Q: What surface of the target does the binder cover?

A: The target is an anti-sigma factor from Pseudomonadota, possibly just one domain of it, and the binder is a nanobody. It covers a mostly helical face, where a tryptophan lies among acidic and basic side chains, along with a loop and the N-terminus. All structures and binding effects here are computed, with no laboratory measurement behind them.

Q: Here is the target sequence: MSKNAIALEVSQDEALVLFEWLAELDSNNSGPADGSAEQKVLWKLEGQLERLLVEPLESDYQQLVEEARRNVLATS

And here is the starting nanobody: QVQLVESGGGLVQAGGSLRLSCAASGFSVSLYAMYWYRQAPGKEREWVAAIRAVRDTKRYADSVKGRFTISRDNAKNTVYLQMNSLKPEDTAVYYCNVDIDLPDSPDNDYWGQGTQVTVSA

Predicted complex (target, then binder):
């Protein structure tokens, strides 16, 4: 069945902050309930970010996340 | 094209074991969350197990915890469901499922045709 997709835009920094936060929710078992629609959606989004971002593969990943957080909080 | 093919079902006595396979093509099983569902006659399809793409996190429905194990073999591009201590209430058609976000796909929710598991008393 064809679906109507919605595209959202986030910056590279916003995507990195979001990815790290979603990964922490899953790691801490503080995300949506097992088998829930919310978990399936968040796991899908997390997988999309994993395939698009290169920073999680970097040795300085945590520094890159901290810089991204600062950039997201800065005024443009 | 994305395709999922389940196999390994059959007739087994209560207390027995089966291993289901979901052979995938058109994508890598290591890159996407993969799911097992089942549907008994006259009942709604229910979630059974899931394995996450980014980390090897596994989740199970309460009714199968401790008895079923989901896994994947990236070399064979296949996801498994190891089912132990089977009960008659496990009788169902078992389906493999993936939610894929391919750019050119008109759908992002793919299902196999299913494999029948029948557990006799």
């Amino acid at each position: 069945m064809s679906k109507n997709a919605i595209a959202l835009e986030v910056s590279q920094d916003e995507a990195l902050v979001l990815f790290e936060w979603l990964a922490e929710l899953d790691s801490n078992n503080s995300g949506p309930a097992d088998g829930s629609a919310e978990q399936k959606v968040l796991w899908k989004l997390e997988g999309q970010l994993e395939r698009l971002l290169v920073e999680p593969l970097e040795s300085d990943y945590q520094q890159l996340v901290e810089e991204a957080r600062r950039n997201v909080l800065a005024t443009s | 094209q994305v395709q999922l093919v389940e196999s390994g079902g059959g007739l087994v006595q209560a207390g027995g074991s089966l291993r289901l396979s979901c052979a995938a093509s058109g994508f890598s099983v290591s890159l996407y969350a993969m799911y097992w569902y089942r549907q008994a006659p006259g009942k709604e399809r229910e979630w059974v197990a899931a394995i996450r793409a980014v980390r090897d996190t596994k989740r199970y429905a309460d009714s199968v915890k401790g008895r079923f194990t989901i896994s994947r073999d990236n070399a064979k591009n296949t996801v498994y469901l190891q089912m132990n201590s089977l009960k008659p209430e496990d009788t169902a058609v078992y389906y493999c499922n993936v939610d894929i976000d391919l750019p050119d796909s008109p759908d992002n929710d793919y299902w196999g045709q299913g494999t029948q598991v029948t557990v006799s008393a």

How are residues numbered and candidates compared?

A: Numbering runs sequentially along each chain, without an antibody scheme. Each candidate carries one or more mutations and is compared with the parent, the best design so far.

Q: What happens with Arg59→Tyr/Asp101→Ser/Asp107→Thr?

A: This candidate is predicted to weaken binding, and it has no reliable pose. In the parent, Arg59 in CDR2 forms salt bridges with target Asp26 and Asp34, while Asp101 in CDR3 pairs with target Arg51 and hydrogen-bonds to target Gln48. Asp107 only grazes the N-terminus. Removing paired charges may be costly, but the mutations cannot be judged separately.

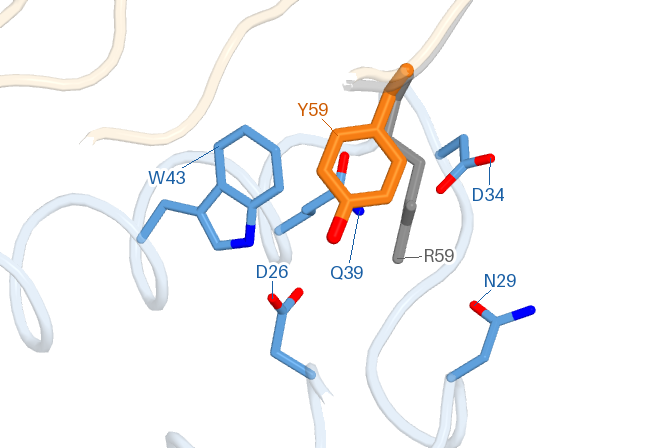
Arg59→Tyr, laid onto the parent's pose near target Asp26, Asp34 and Trp43, with the old side chain gray, the new one orange and target residues blue. In every panel, a dashed line is a polar contact in that particular model; a bond that most other predictions lack is treated as absent in the text.

Q: And Thr57→Ser, in CDR2?

A: Predicted binding is essentially unchanged. The threonine brushes target Asp26 and Trp43, and the serine hydrogen-bonds to that aspartate. An exposed hydrogen bond competes with water, which may be why it adds so little. The parent keeps Thr57.

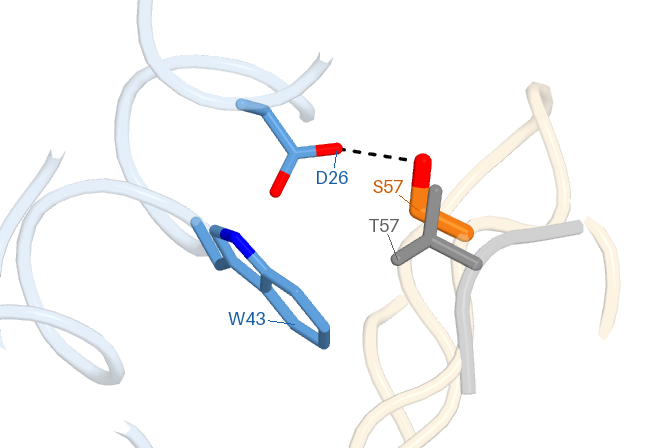
Thr57→Ser beside target Asp26 and Trp43.

Q: How does Leu31→Ile/Arg52→Tyr/Asp107→Tyr fare?

A: Together these are predicted to weaken binding. In the parent, Leu31 in CDR1 rests against target Arg51 and hydrogen-bonds to it through the backbone. Arg52 in CDR2 lies on target Trp43 and forms salt bridges with target Asp26 and Glu46. A rigid ring might fit poorly there, though with no dependable pose the cause stays open.

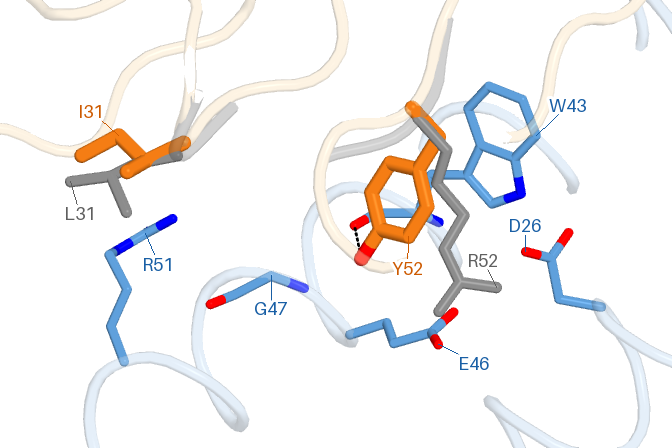
Arg52→Tyr and Leu31→Ile, with target Asp26, Trp43, Glu46 and Arg51.

Q: What about Tyr32→Asn, in CDR1?

A: The prediction is for about the same binding. The ring's packing on target Arg51 gives way to a hydrogen bond, while binder Asp101 loses its hold on target Gln48 and Arg51. Gain and loss may offset each other, and the parent stays.

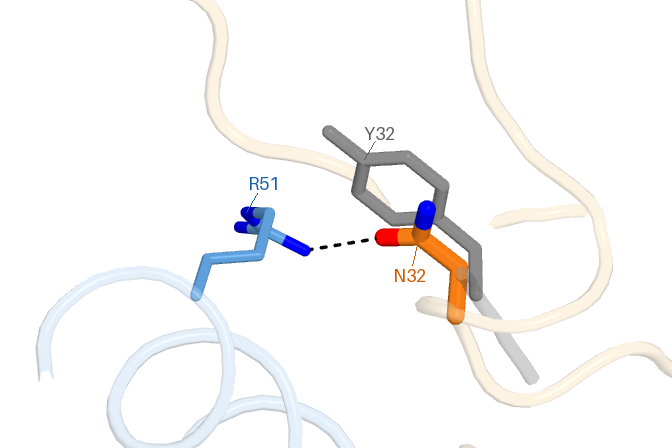
Tyr32→Asn next to target Arg51.

Q: What does Leu31→Tyr/Ile51→Val/Asp107→Glu do?

A: It leaves predicted binding where it was, so it is not kept. Tyr31 packs against target Arg51 and retains the backbone hydrogen bond, which needs no particular side chain. Binder Val51 skims target Trp43 just as the isoleucine does, and Glu107 makes no lasting contact. Binder Arg59 adds a hydrogen bond to target Asn29, without evident benefit.

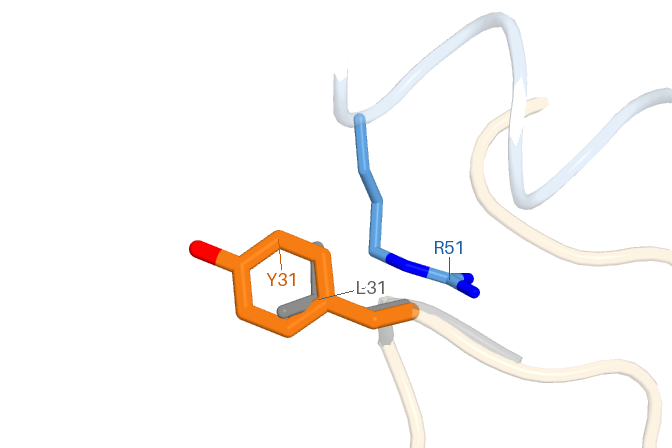
Leu31→Tyr beside target Arg51.

Q: And Arg55→Ala/Thr57→Tyr/Arg59→Ser, all in CDR2?

A: No real change in binding is predicted, and the parent stands. Positions 55 and 57 are marginal before and after. Ser59 gives up the arginine's salt bridges and its contact with target Trp43, but still touches target Asp34 and hydrogen-bonds to target Gln39. Binder Lys65 now pairs with Asp34, perhaps compensating. At target Lys40, a hydrogen bond from binder Tyr37 replaces the bonds from Asn97 and Asp109.

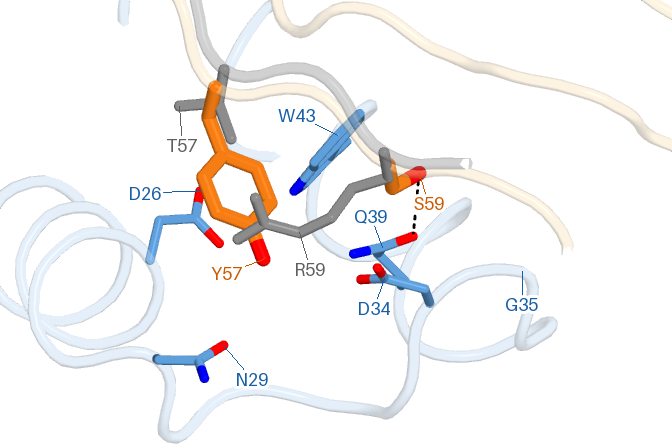
Arg59→Ser and Thr57→Tyr, with target Asp26, Asp34, Gln39 and Trp43.

Q: What comes of Ala50→Glu?

A: On its own, this mutation is predicted to weaken binding, and no convincing pose emerges. Ala50, in CDR2, sits against target Trp43. Glutamate probably crowds the ring and buries a charge where a small nonpolar group fits. Alanine stays.

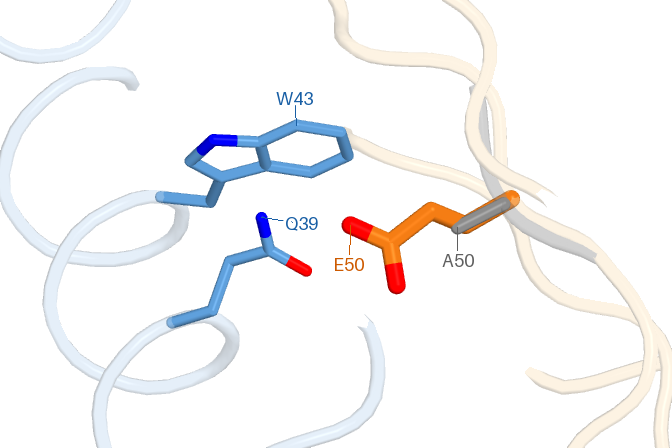
Ala50→Glu, laid onto the parent's pose beside target Gln39 and Trp43.

Q: How about Asp99→Ser, in CDR3?

A: Binding is expected to hold steady. The aspartate lies against target Lys40 and Lys44 and forms a salt bridge with the latter, whereas serine only packs against Lys44. That charge pair therefore seems dispensable, but the parent is unchanged.

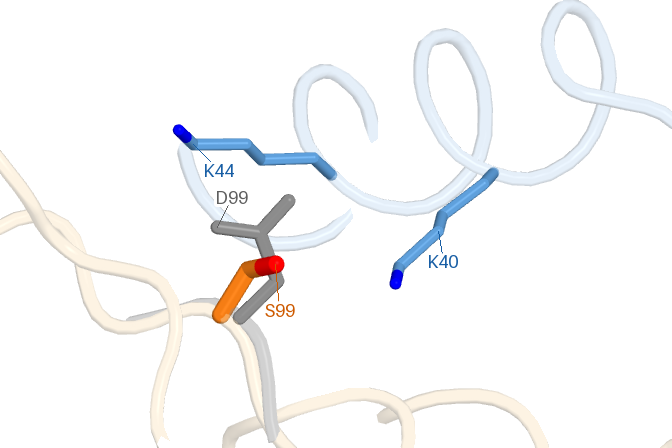
Asp99→Ser with target Lys40 and Lys44.

Q: What is the outcome of Arg52→Phe/Arg59→Leu/Asp101→Ser?

A: The combination is predicted to weaken binding. It removes the charges facing target Asp26, Asp34, Glu46 and Arg51 all at once, and puts hydrophobic groups beside an acidic patch. That could plausibly unseat the nanobody, but no trustworthy pose exists to confirm it.

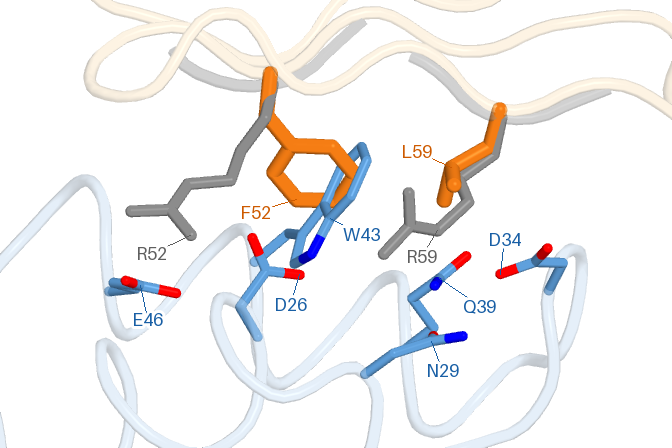
Arg52→Phe and Arg59→Leu, laid onto the parent's pose near target Asp26, Asp34, Trp43 and Glu46.

Q: And Tyr32→Trp/Arg52→Tyr/Asp101→Lys?

A: This set is also predicted to weaken binding, with the placement again uncertain. Trp32 adds bulk by target Arg51, and Lys101 puts a positive charge where aspartate pairs with that arginine. Repulsion is one possible cause. Another is the ring at binder position 52, which recurs in poorly faring candidates, though never alone.

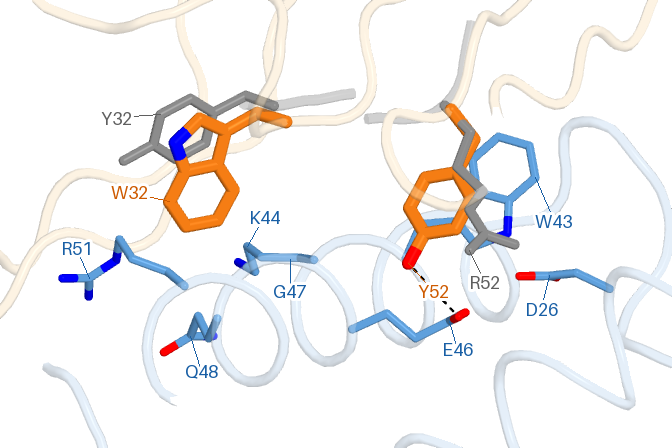
Arg52→Tyr and Tyr32→Trp, with target Trp43, Glu46, Gln48 and Arg51.

Q: What does Pro106→Asn do in CDR3?

A: It makes no appreciable difference to predicted binding. The proline's backbone hydrogen-bonds to the backbone of target Lys3, while the asparagine only brushes target Ser2 and Lys3. Chain ends are often mobile, so this bond may be worth little. Pro106 remains.

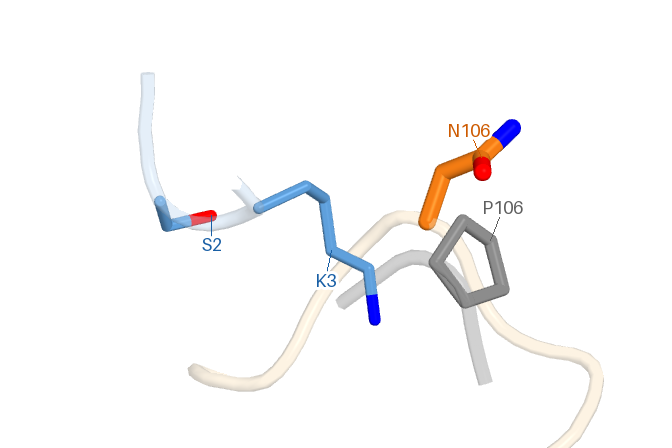
Pro106→Asn near target Ser2 and Lys3.

Q: What about its neighbours, Asp107→Ile/Asn108→Arg/Asp109→Tyr?

A: Computed binding stays level, and the candidate is not carried forward. Asn108's packing on target Lys3 and Asp109's salt bridge with target Lys40 both disappear, and none of the new residues holds a steady contact. This end of CDR3 appears to bear little of the load.

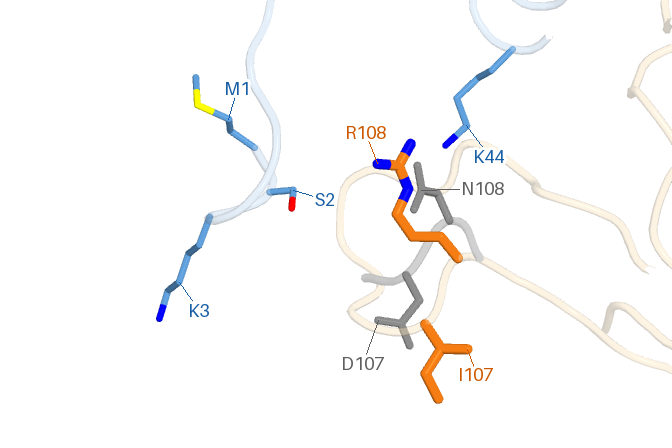
Asp107→Ile and Asn108→Arg, with target Met1, Ser2, Lys3 and Lys44.

Q: How does Arg55→Tyr/Asp101→Thr/Pro106→Thr compare?

A: It is predicted to bind about as well as the parent, which stays. Thr101 exchanges the contacts with target Gln48 and Arg51 for a hydrogen bond to target Lys44. Thr106 keeps the backbone bond to target Lys3 and leans on target Ser2. Tyr55 remains peripheral, just reaching target Glu50.

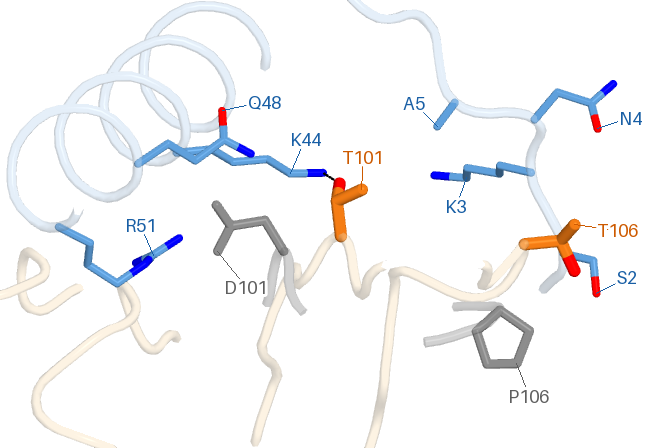
Asp101→Thr and Pro106→Thr, with target Ser2, Lys3, Lys44, Gln48 and Arg51.

Q: And Tyr32→Trp/Thr57→Ile/Asp107→Glu?

A: Predicted binding is neither stronger nor weaker, so none of these is kept. The larger Trp32 spreads from target Arg51 onto Lys44 and Gln48, Ile57 rests on target Asp26, and Glu107 has no stable partner. Meanwhile, binder Leu31 loses its backbone bond to Arg51 and Asp101 loses its salt bridge. The extra packing may simply make up for those losses.

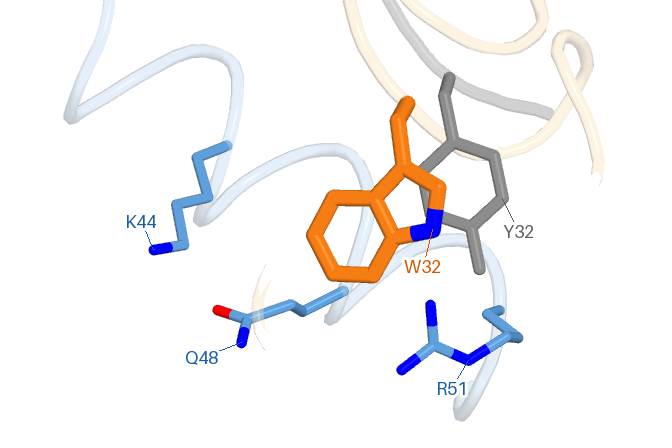
Tyr32→Trp with target Lys44, Gln48 and Arg51.

Q: What happens with Asp101→Asn alone?

A: The predicted effect on binding is negligible. Like threonine, asparagine hydrogen-bonds to target Lys44 in place of the contacts with target Gln48 and Arg51. A neutral polar group seems sufficient here, so losing this charge is unlikely by itself to explain the earlier setbacks. The parent retains Asp101.

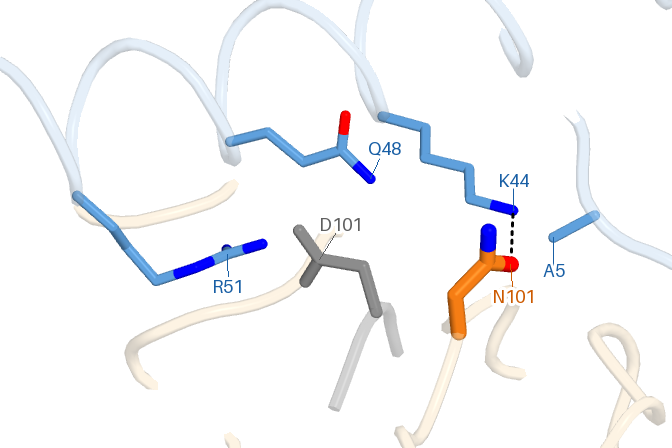
Asp101→Asn among target Lys44, Gln48 and Arg51.

Q: What about Arg52→Ser?

A: This mutation is predicted to strengthen binding, and the candidate becomes the parent. Serine gives up the salt bridges with target Asp26 and Glu46 but still packs against target Trp43. Binder Thr57 now settles on Trp43 too, and Val54 reaches target Phe19. A small side chain probably lets CDR2 close in on these rings, which also fits the poor showing of candidates with tyrosine or phenylalanine here.

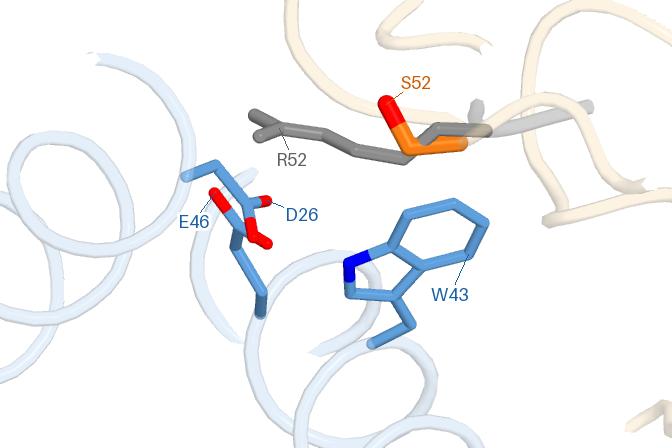
Arg52→Ser with target Asp26, Trp43 and Glu46.

Q: On that parent, what does Asp56→Gly/Asp99→Tyr/Pro106→Asp do?

A: It is predicted to weaken binding sharply and is set aside. Tyr99 still lies against target Lys44, without the salt bridge. Position 56 has no steady contact either way, and position 106 goes from none to grazing target Met1 and Ser2. Binder Thr57 comes off target Trp43, and Arg55 loses the salt bridge it makes with target Glu20 in this parent. Glycine might loosen CDR2, but the contacts do not single out a cause.

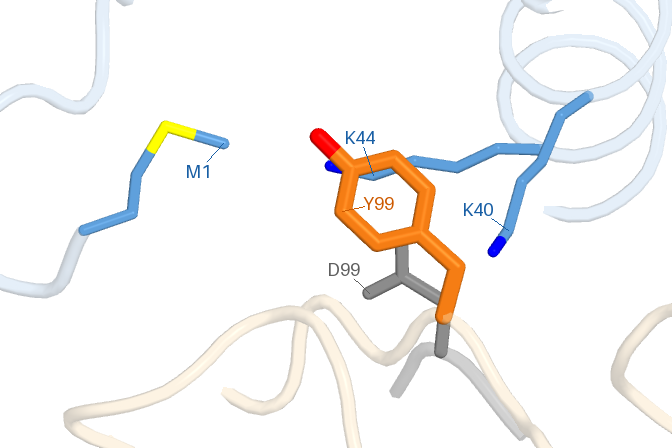
Asp99→Tyr with target Met1, Lys40 and Lys44.

Q: And Ala53→Ser/Asp99→Tyr/Asp109→Asn?

A: Together they are predicted to strengthen binding, giving a new parent. Tyr99 trades the salt bridge for packing against both target Lys40 and Lys44, whose hydrocarbon stems can lie along a ring. Asn109 hydrogen-bonds to Lys40, which the aspartate scarcely reaches in the previous parent, and framework Tyr37 bonds to it too. Ser53 only skims target Gly47 and Glu50. No one mutation can take the credit. Tyr99 and the loss of binder Arg55's bridge to target Glu20 both recur here, so neither alone seems to explain the preceding drop.

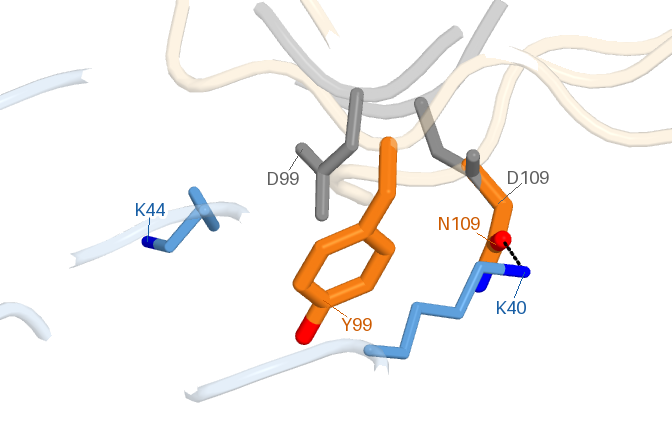
Asp99→Tyr and Asp109→Asn with target Lys40 and Lys44.

Q: Which design is best overall?

A: The one carrying Arg52→Ser/Ala53→Ser/Asp99→Tyr/Asp109→Asn. It is predicted to bind far more strongly than the starting nanobody, although confidence in its interface is only moderate.

Its sequence is: QVQLVESGGGLVQAGGSLRLSCAASGFSVSLYAMYWYRQAPGKEREWVAAISSVRDTKRYADSVKGRFTISRDNAKNTVYLQMNSLKPEDTAVYYCNVYIDLPDSPDNNYWGQGTQVTVSA

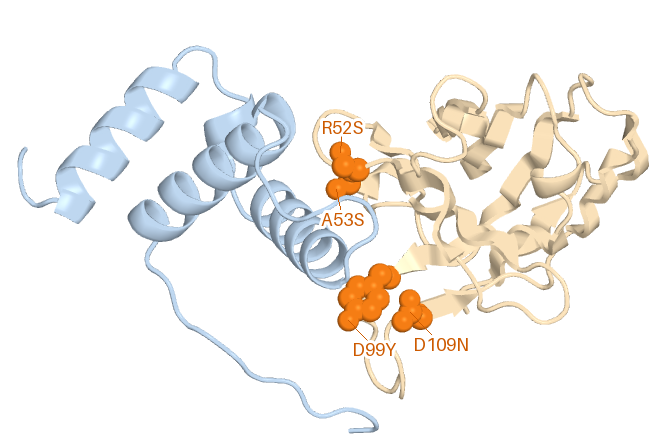
The whole final complex, with the target pale blue, the binder pale orange and side chains that differ from the start as orange spheres.

Q: What does this target want from a binder?

A: The predictions favor a close fit around target Trp43, made by compact side chains: binder Ala33, Ala50, Ser52 and Thr57, with Val54 reaching target Phe19. Arg52→Ser is the one gain traceable to a single mutation. Glutamate at binder position 50 is best avoided, and probably aromatic rings at 52.

At target Lys40 and Lys44, they favor a combination of rings and neutral hydrogen bonds, with binder Tyr35 and Tyr99 packing and Tyr37, Asn97 and Asn109 bonding to Lys40. Binder Leu31 and Tyr32 cover target Arg51, though both positions accept some substitutes. Binder Trp47 and Arg59 meet the loop at target Asp34, and serine at 59 is tolerated in one combination. Position 101 takes aspartate, asparagine or threonine, while serine and lysine there appear only in candidates predicted to bind more weakly.

Contacts between CDR3 and the target's N-terminus seem to matter less, although pairing Asp56→Gly with Pro106→Asp deserves caution. Across this charged surface, the predictions favor a snug fit over preserving every salt bridge.